User: My target is a Dabb family protein from Candidatus Egerieicola: MVQHFLLWRFTDEIRAGDTAPYLEQIADSVATLSQIPQVLSAGIRPLLPGGEWDFLFCVTVQDITQIPVYQNHPLHQAHQKRCQDWLVKRTAFDVQVLDNE

My starting nanobody is: QVQLVESGGGLVQAGGSLRLSCAASGRTSSIKIVGWFRQAPGKEREIVGAIRLSWRMLYYADSVRGRVTISRDYAQNTVYLQMNSLKPEDTAVYYCAADRRDRLVILRPPSGYDYWGQGTQVTVSS

The two are predicted to dock like this:
Amino acid sequence: MVQHFLLWRFTDEIRAGDTAPYLEQIADSVATLSQIPQVLSAGIRPLLPGGEWDFLFCVTVQDITQIPVYQNHPLHQAHQKRCQDWLVKRTAFDVQVLDNE
Amino acid sequence: QVQLVESGGGLVQAGGSLRLSCAASGRTSSIKIVGWFRQAPGKEREIVGAIRLSWRMLYYADSVRGRVTISRDYAQNTVYLQMNSLKPEDTAVYYCAADRRDRLVILRPPSGYDYWGQGTQVTVSS
């Protein structure tokens, strides 16, 4: 199995205020991704304040070839549209999940 | 010790909906993953879905995908399974289970769970 991780940063306007309502709405939106057949699981984790990044996203898929398939799904496109205006940058990395993890 | 109690089962007509509850008591802070399982007569216990509580990370089995959602009420230490568009083949005893380990992979067999409820019967008539 593969986990596709993203670090995300909010706009400066959002970061200057209370981020909790945005994190809750993003978590609600990410919950809809688990209805996509290729998504074995999906979730977010808020980061501690003070760094460059605001939250971590994870999606679990069977293998790396499933990532573009899941990303082209209408539910992913809807999620992306709901959240895109809140976010200014991202970085991604992929992790192989070992059998004993 | 953790105790889990399922409720909300019953008899419903095909196409109907039910919400199952899994109430946790005891050392509930030790619970990291909650799974919903079901067992039909003569069949093996199968996963329905799971939630990793710290990430609100959700898994749904293919047989129920699009028809179920899992949610949590922090105030009541309760995890819900909302089931819609119910079919006769959804007839089973439904169990909740808890894992104390915060695992990377939440799709796991029954042997991966530490605590189990007694189950609640769901019967879907045609």

Where do they meet?

Reply: Every structure and outcome here is predicted, with no measured binding behind it. Numbering runs sequentially along each chain, without an antibody scheme.

The binder's CDR2 lies along a target strand, with W55 and L58 making backbone hydrogen bonds to target I44 and A42. Binder W55 packs among target F5, L56 and C58, while binder R56 forms salt bridges with E24 and D28 on a target helix. The framework meets target S34, Q35 and P37, and CDR3 reaches both ends of the target chain. The best design at any point serves as the reference.

User: Is the R56I candidate a stronger binder?

Reply: No, it is predicted to be far weaker. Isoleucine cannot replace this CDR2 arginine's salt bridges to target E24 and D28 or its hydrogen bond to the A27 backbone. That loss may explain why no reliable pose emerges.

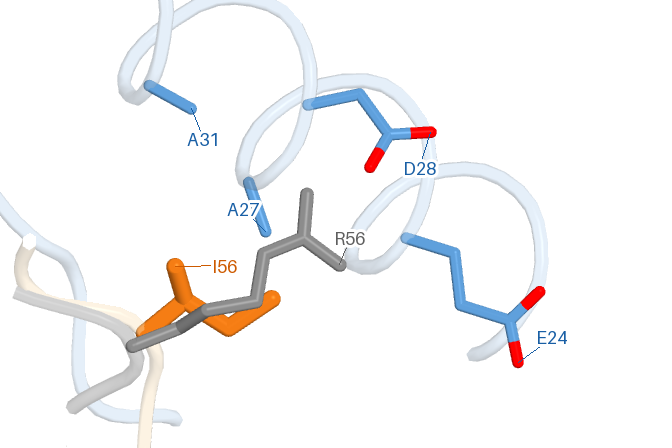
Binder R56I beside target E24, A27, D28 and A31, with the old side chain gray, the new one orange and target residues blue. These views use one predicted model apiece and draw its polar contacts as dashes; the text counts only contacts that most of the models share.

User: Would S54R be preferred over the reference?

Reply: No, the reference is predicted to bind far better. Binder S54, in CDR2, hydrogen-bonds to target R45 through its backbone, and the candidate has no dependable placement. A bulky, positive side chain may fit poorly beside that arginine.

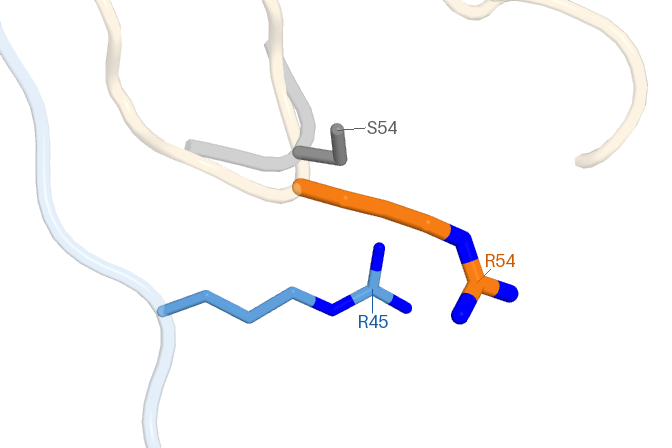
Binder S54R beside target R45.

User: What do M57P and L58I together do to binding?

Reply: They sharply weaken predicted binding, leaving the pose uncertain. Binder M57 rests against target S41, A42, G43 and C58, and binder L58 against target A31. Proline could distort this paired stretch of backbone, though the two substitutions are not separated here.

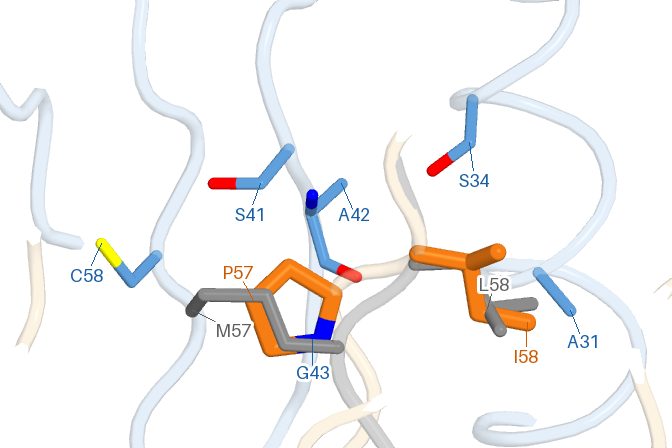
Binder M57P and L58I, laid onto the reference pose, with target A31, S34, S41, A42, G43 and C58.

User: Would L58I with L104H be a step backward?

Reply: No, it is a predicted step forward, and both enter the reference. Binder I58 keeps the backbone bonds to target S34 and A42, while its packing shifts from A31 to S34. In CDR3, H104 keeps the backbone bond to target Q3 but loses the packing against E101. Neither earns sole credit, but proline now looks the likelier culprit in the previous candidate.

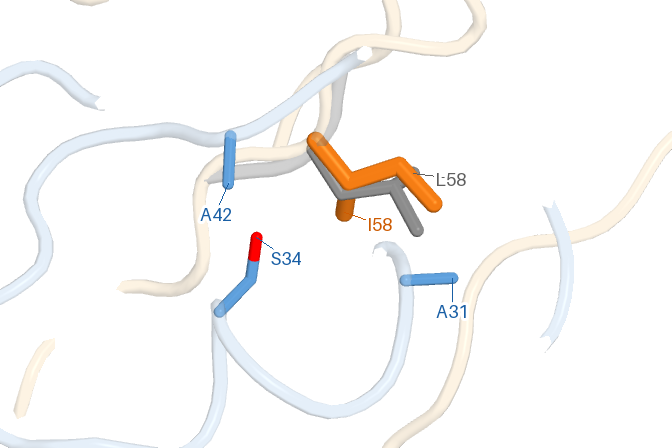
Binder L58I with target A31, S34 and A42.

User: Could S54G with R56N boost affinity?

Reply: No, predicted affinity falls steeply. Binder G54 retains the backbone bond to target R45, but the short, neutral N56 only grazes the target and loses the salt bridges to E24 and D28. New packing between binder R103 and target E101 does not compensate. Either substitution could be responsible.

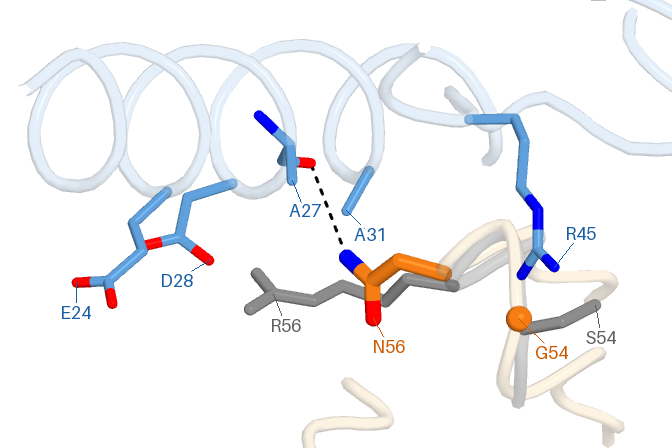
Binder S54G and R56N with target E24, A27, D28, A31 and R45.

User: My colleague thinks M57I with I58V binds more poorly than the reference. Is that true?

Reply: Yes, far more poorly in the prediction, with no trustworthy pose. Branched isoleucine may not lie across target S41, A42 and C58 as flexible methionine does, and valine has less reach toward target S34.

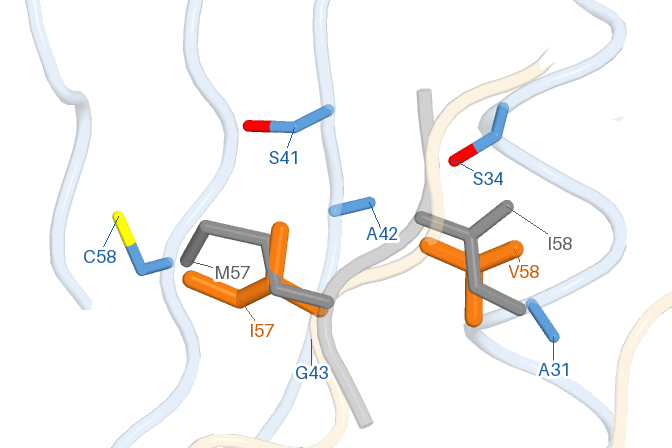
Binder M57I and I58V with target A31, S34, S41, A42, G43 and C58.

User: Is the candidate with I58L, V105W and I106T a stronger binder?

Reply: No, it is computed to be much weaker, and its placement is unresolved. Besides undoing the change at 58, it puts a large ring where binder V105 meets target M1, and a smaller, polar residue where binder I106 meets target S41. The starting design docks with L58, which casts suspicion on the CDR3 pair.

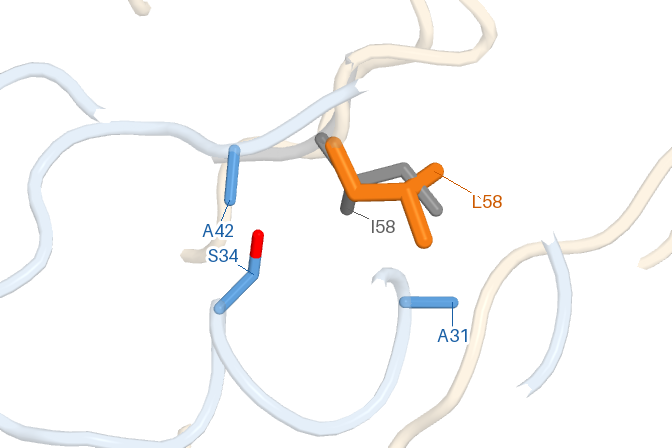
Binder I58L with target A31, S34 and A42.

User: Would I58S, I106F and R108S together be preferred over the reference?

Reply: No, the reference is expected to bind far better, and this candidate finds no convincing pose. Serine offers less packing against target S34, phenylalanine may crowd target S41, and binder R108, which only brushes target E101, loses its charge. Their effects cannot be separated.

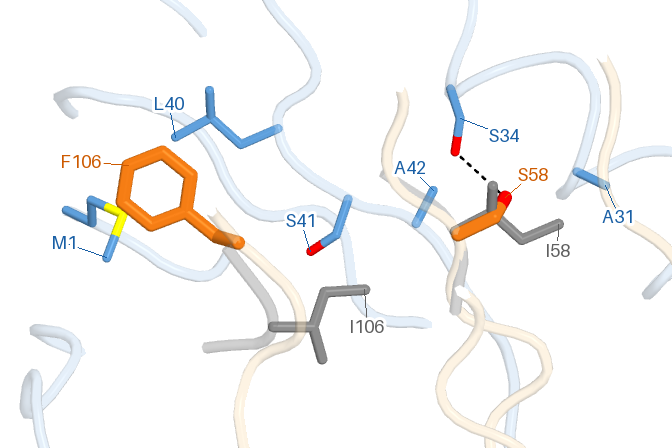
Binder I58S and I106F with target M1, A31, S34, L40, S41 and A42.

User: What does S54D do to binding?

Reply: It greatly weakens predicted binding, and no clear pose remains. An acid near target R45 looks attractive, but the existing bond uses the binder's backbone. Since both charges fail here, loop shape may matter more than charge pairing.

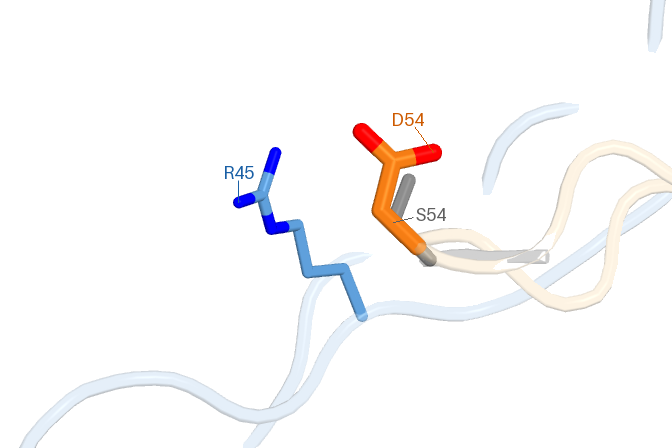
Binder S54D beside target R45.

User: Would V34M with I58F be a step backward?

Reply: Yes, modelled binding worsens greatly, with no settled pose. Binder V34, in CDR1, has no steady target contact, so methionine might act through the nanobody's fold. Alternatively, phenylalanine may be too large where binder I58 meets target S34.

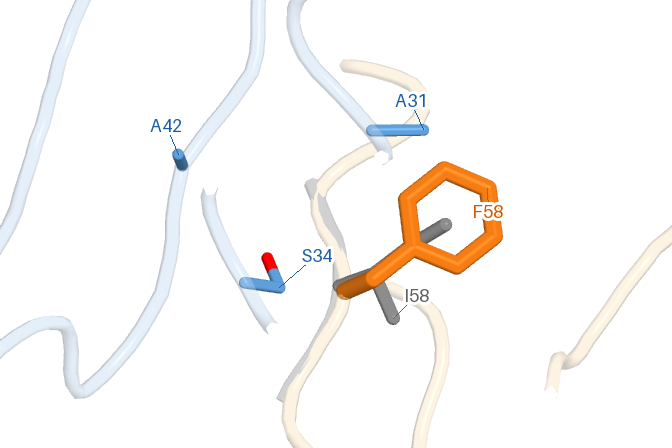
Binder I58F with target A31, S34 and A42.

User: Could R103L with I106V boost affinity?

Reply: No, a large drop is predicted, and the new contacts cannot be assigned reliably. In CDR3, R103L removes a positive charge that skims target E101, and I106V shortens the side chain resting on target S41. Such modest contacts do not readily explain the size of the loss.

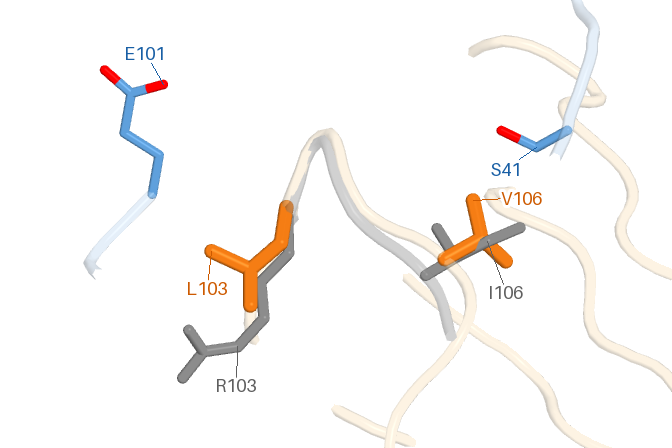
Binder R103L and I106V with target S41 and E101.

User: My colleague expects S54G alone to bind more poorly than the reference. Do you agree?

Reply: Yes, it is predicted to bind much more poorly, this time without a credible pose. Glycine can still offer a backbone bond to target R45, but its flexibility may loosen CDR2. The earlier loss with S54G and R56N therefore cannot be pinned on N56 alone.

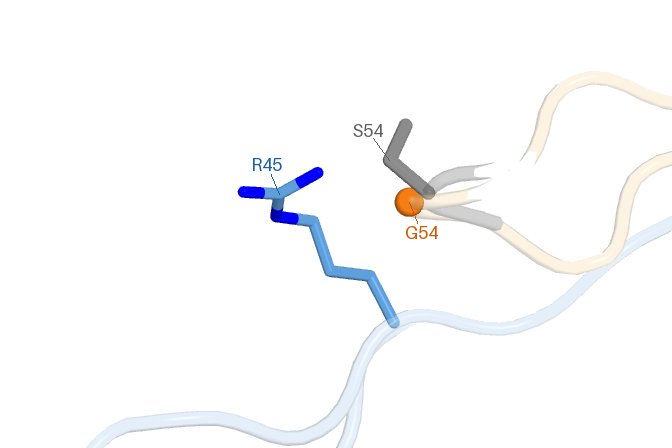
Binder S54G beside target R45.

User: Is the L107N candidate a stronger binder?

Reply: Yes, it is predicted to be stronger and becomes the reference. Binder L107, in CDR3, has no lasting target contact, and N107 only grazes target M1. That hardly explains the gain, though a polar residue might favor a better loop conformation.

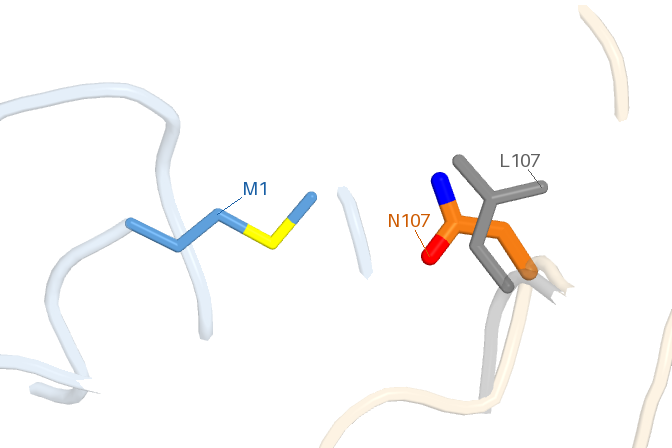
Binder L107N beside target M1.

User: Would reverting with H104L be preferred over the reference?

Reply: No, neither is predicted to bind better, so H104 stays. In this reference, binder H104 pairs backbones with target E101 and packs against it. L104 instead makes a backbone bond to target Q3, and binder R108 loses its bond to the target D99 backbone. The tie hints that L58I drives the earlier paired gain, although the background now differs.

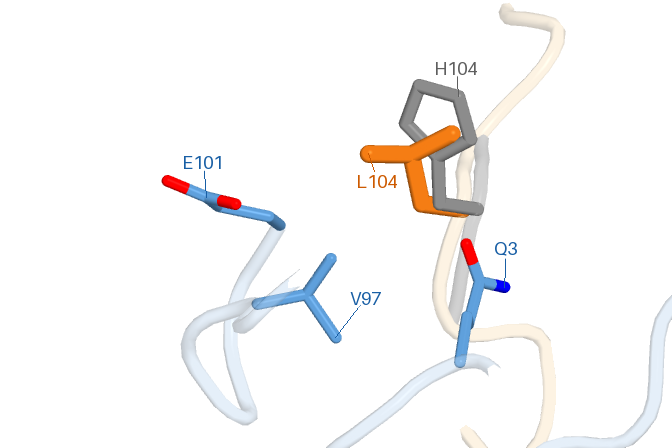
Binder H104L with target Q3, V97 and E101.

User: What does R52N do to binding?

Reply: It weakens computed binding severely. Neither residue at this CDR2 position holds a steady target contact, yet CDR3's contacts change. Binder H104 trades its hold on target E101 for a hydrogen bond to Q3, and binder V105 loses its packing against target D99. R52 may thus support CDR3 indirectly.

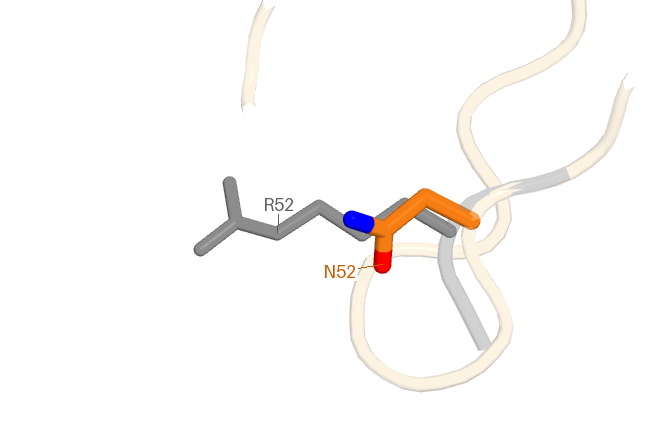
Binder R52N, with no target residue near enough to draw.

User: Would S54A, Y59H and H104L together be a step backward?

Reply: No, they are a predicted step forward, and all three are kept. Binder A54 preserves the backbone bond to target R45. Also in CDR2, H59 hydrogen-bonds to the backbone of target L40, replacing tyrosine's packing on that residue. Binder L104 keeps the backbone bond and packing with target E101 and adds a backbone bond to Q3. H104L alone is neutral, so the gain may come from either other substitution or from the combination.

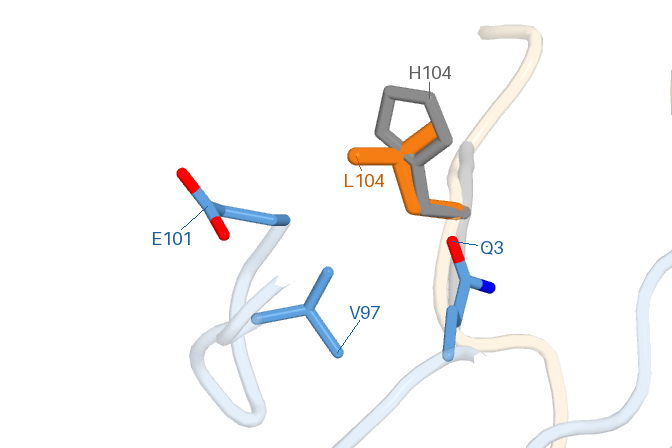
Binder H104L with target Q3, V97 and E101.

User: Which design is best overall?

Reply: That last candidate, which is predicted to bind far better than the start, with a confidently modelled interface. It carries S54A, L58I, Y59H and L107N, with position 104 back to leucine.

Its sequence is: QVQLVESGGGLVQAGGSLRLSCAASGRTSSIKIVGWFRQAPGKEREIVGAIRLAWRMIHYADSVRGRVTISRDYAQNTVYLQMNSLKPEDTAVYYCAADRRDRLVINRPPSGYDYWGQGTQVTVSS

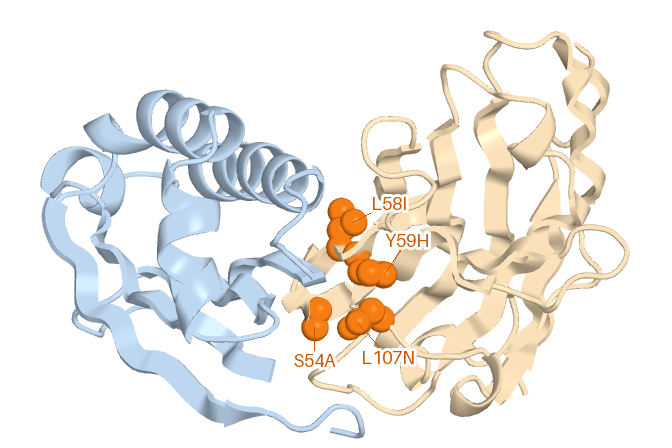
The whole final complex, with the target pale blue, the binder pale orange and side chains that differ from the start as orange spheres.

User: What does this target want from a binder?

Reply: The predictions favor a CDR2 whose backbone pairs with target A42 and I44. Binder W55, never varied, supplies a large aromatic against target F5, L56 and C58. Binder 56 needs a long positive side chain for target E24 and D28, with flexible methionine at 57 and isoleucine at 58 packing alongside. Binder 54 suits serine or alanine, and histidine at 59 can bond to the target L40 backbone. The framework's Y60 and R65, also unvaried, rest against target Q35.

In CDR3, the predictions favor leucine or histidine at 104, aliphatic V105 and I106, and asparagine over leucine at 107, with backbone bonds to target Q3 and E101. They also favor keeping binder R52 despite its lack of steady contact.

The clearest things to avoid are glycine or a charge at 54 and losing the arginine at 52 or 56. Proline or branching at 57, a smaller or aromatic residue at 58, and the substitutions at 34, 103, 105, 106 and 108 also look unfavorable, though that evidence comes only from combinations.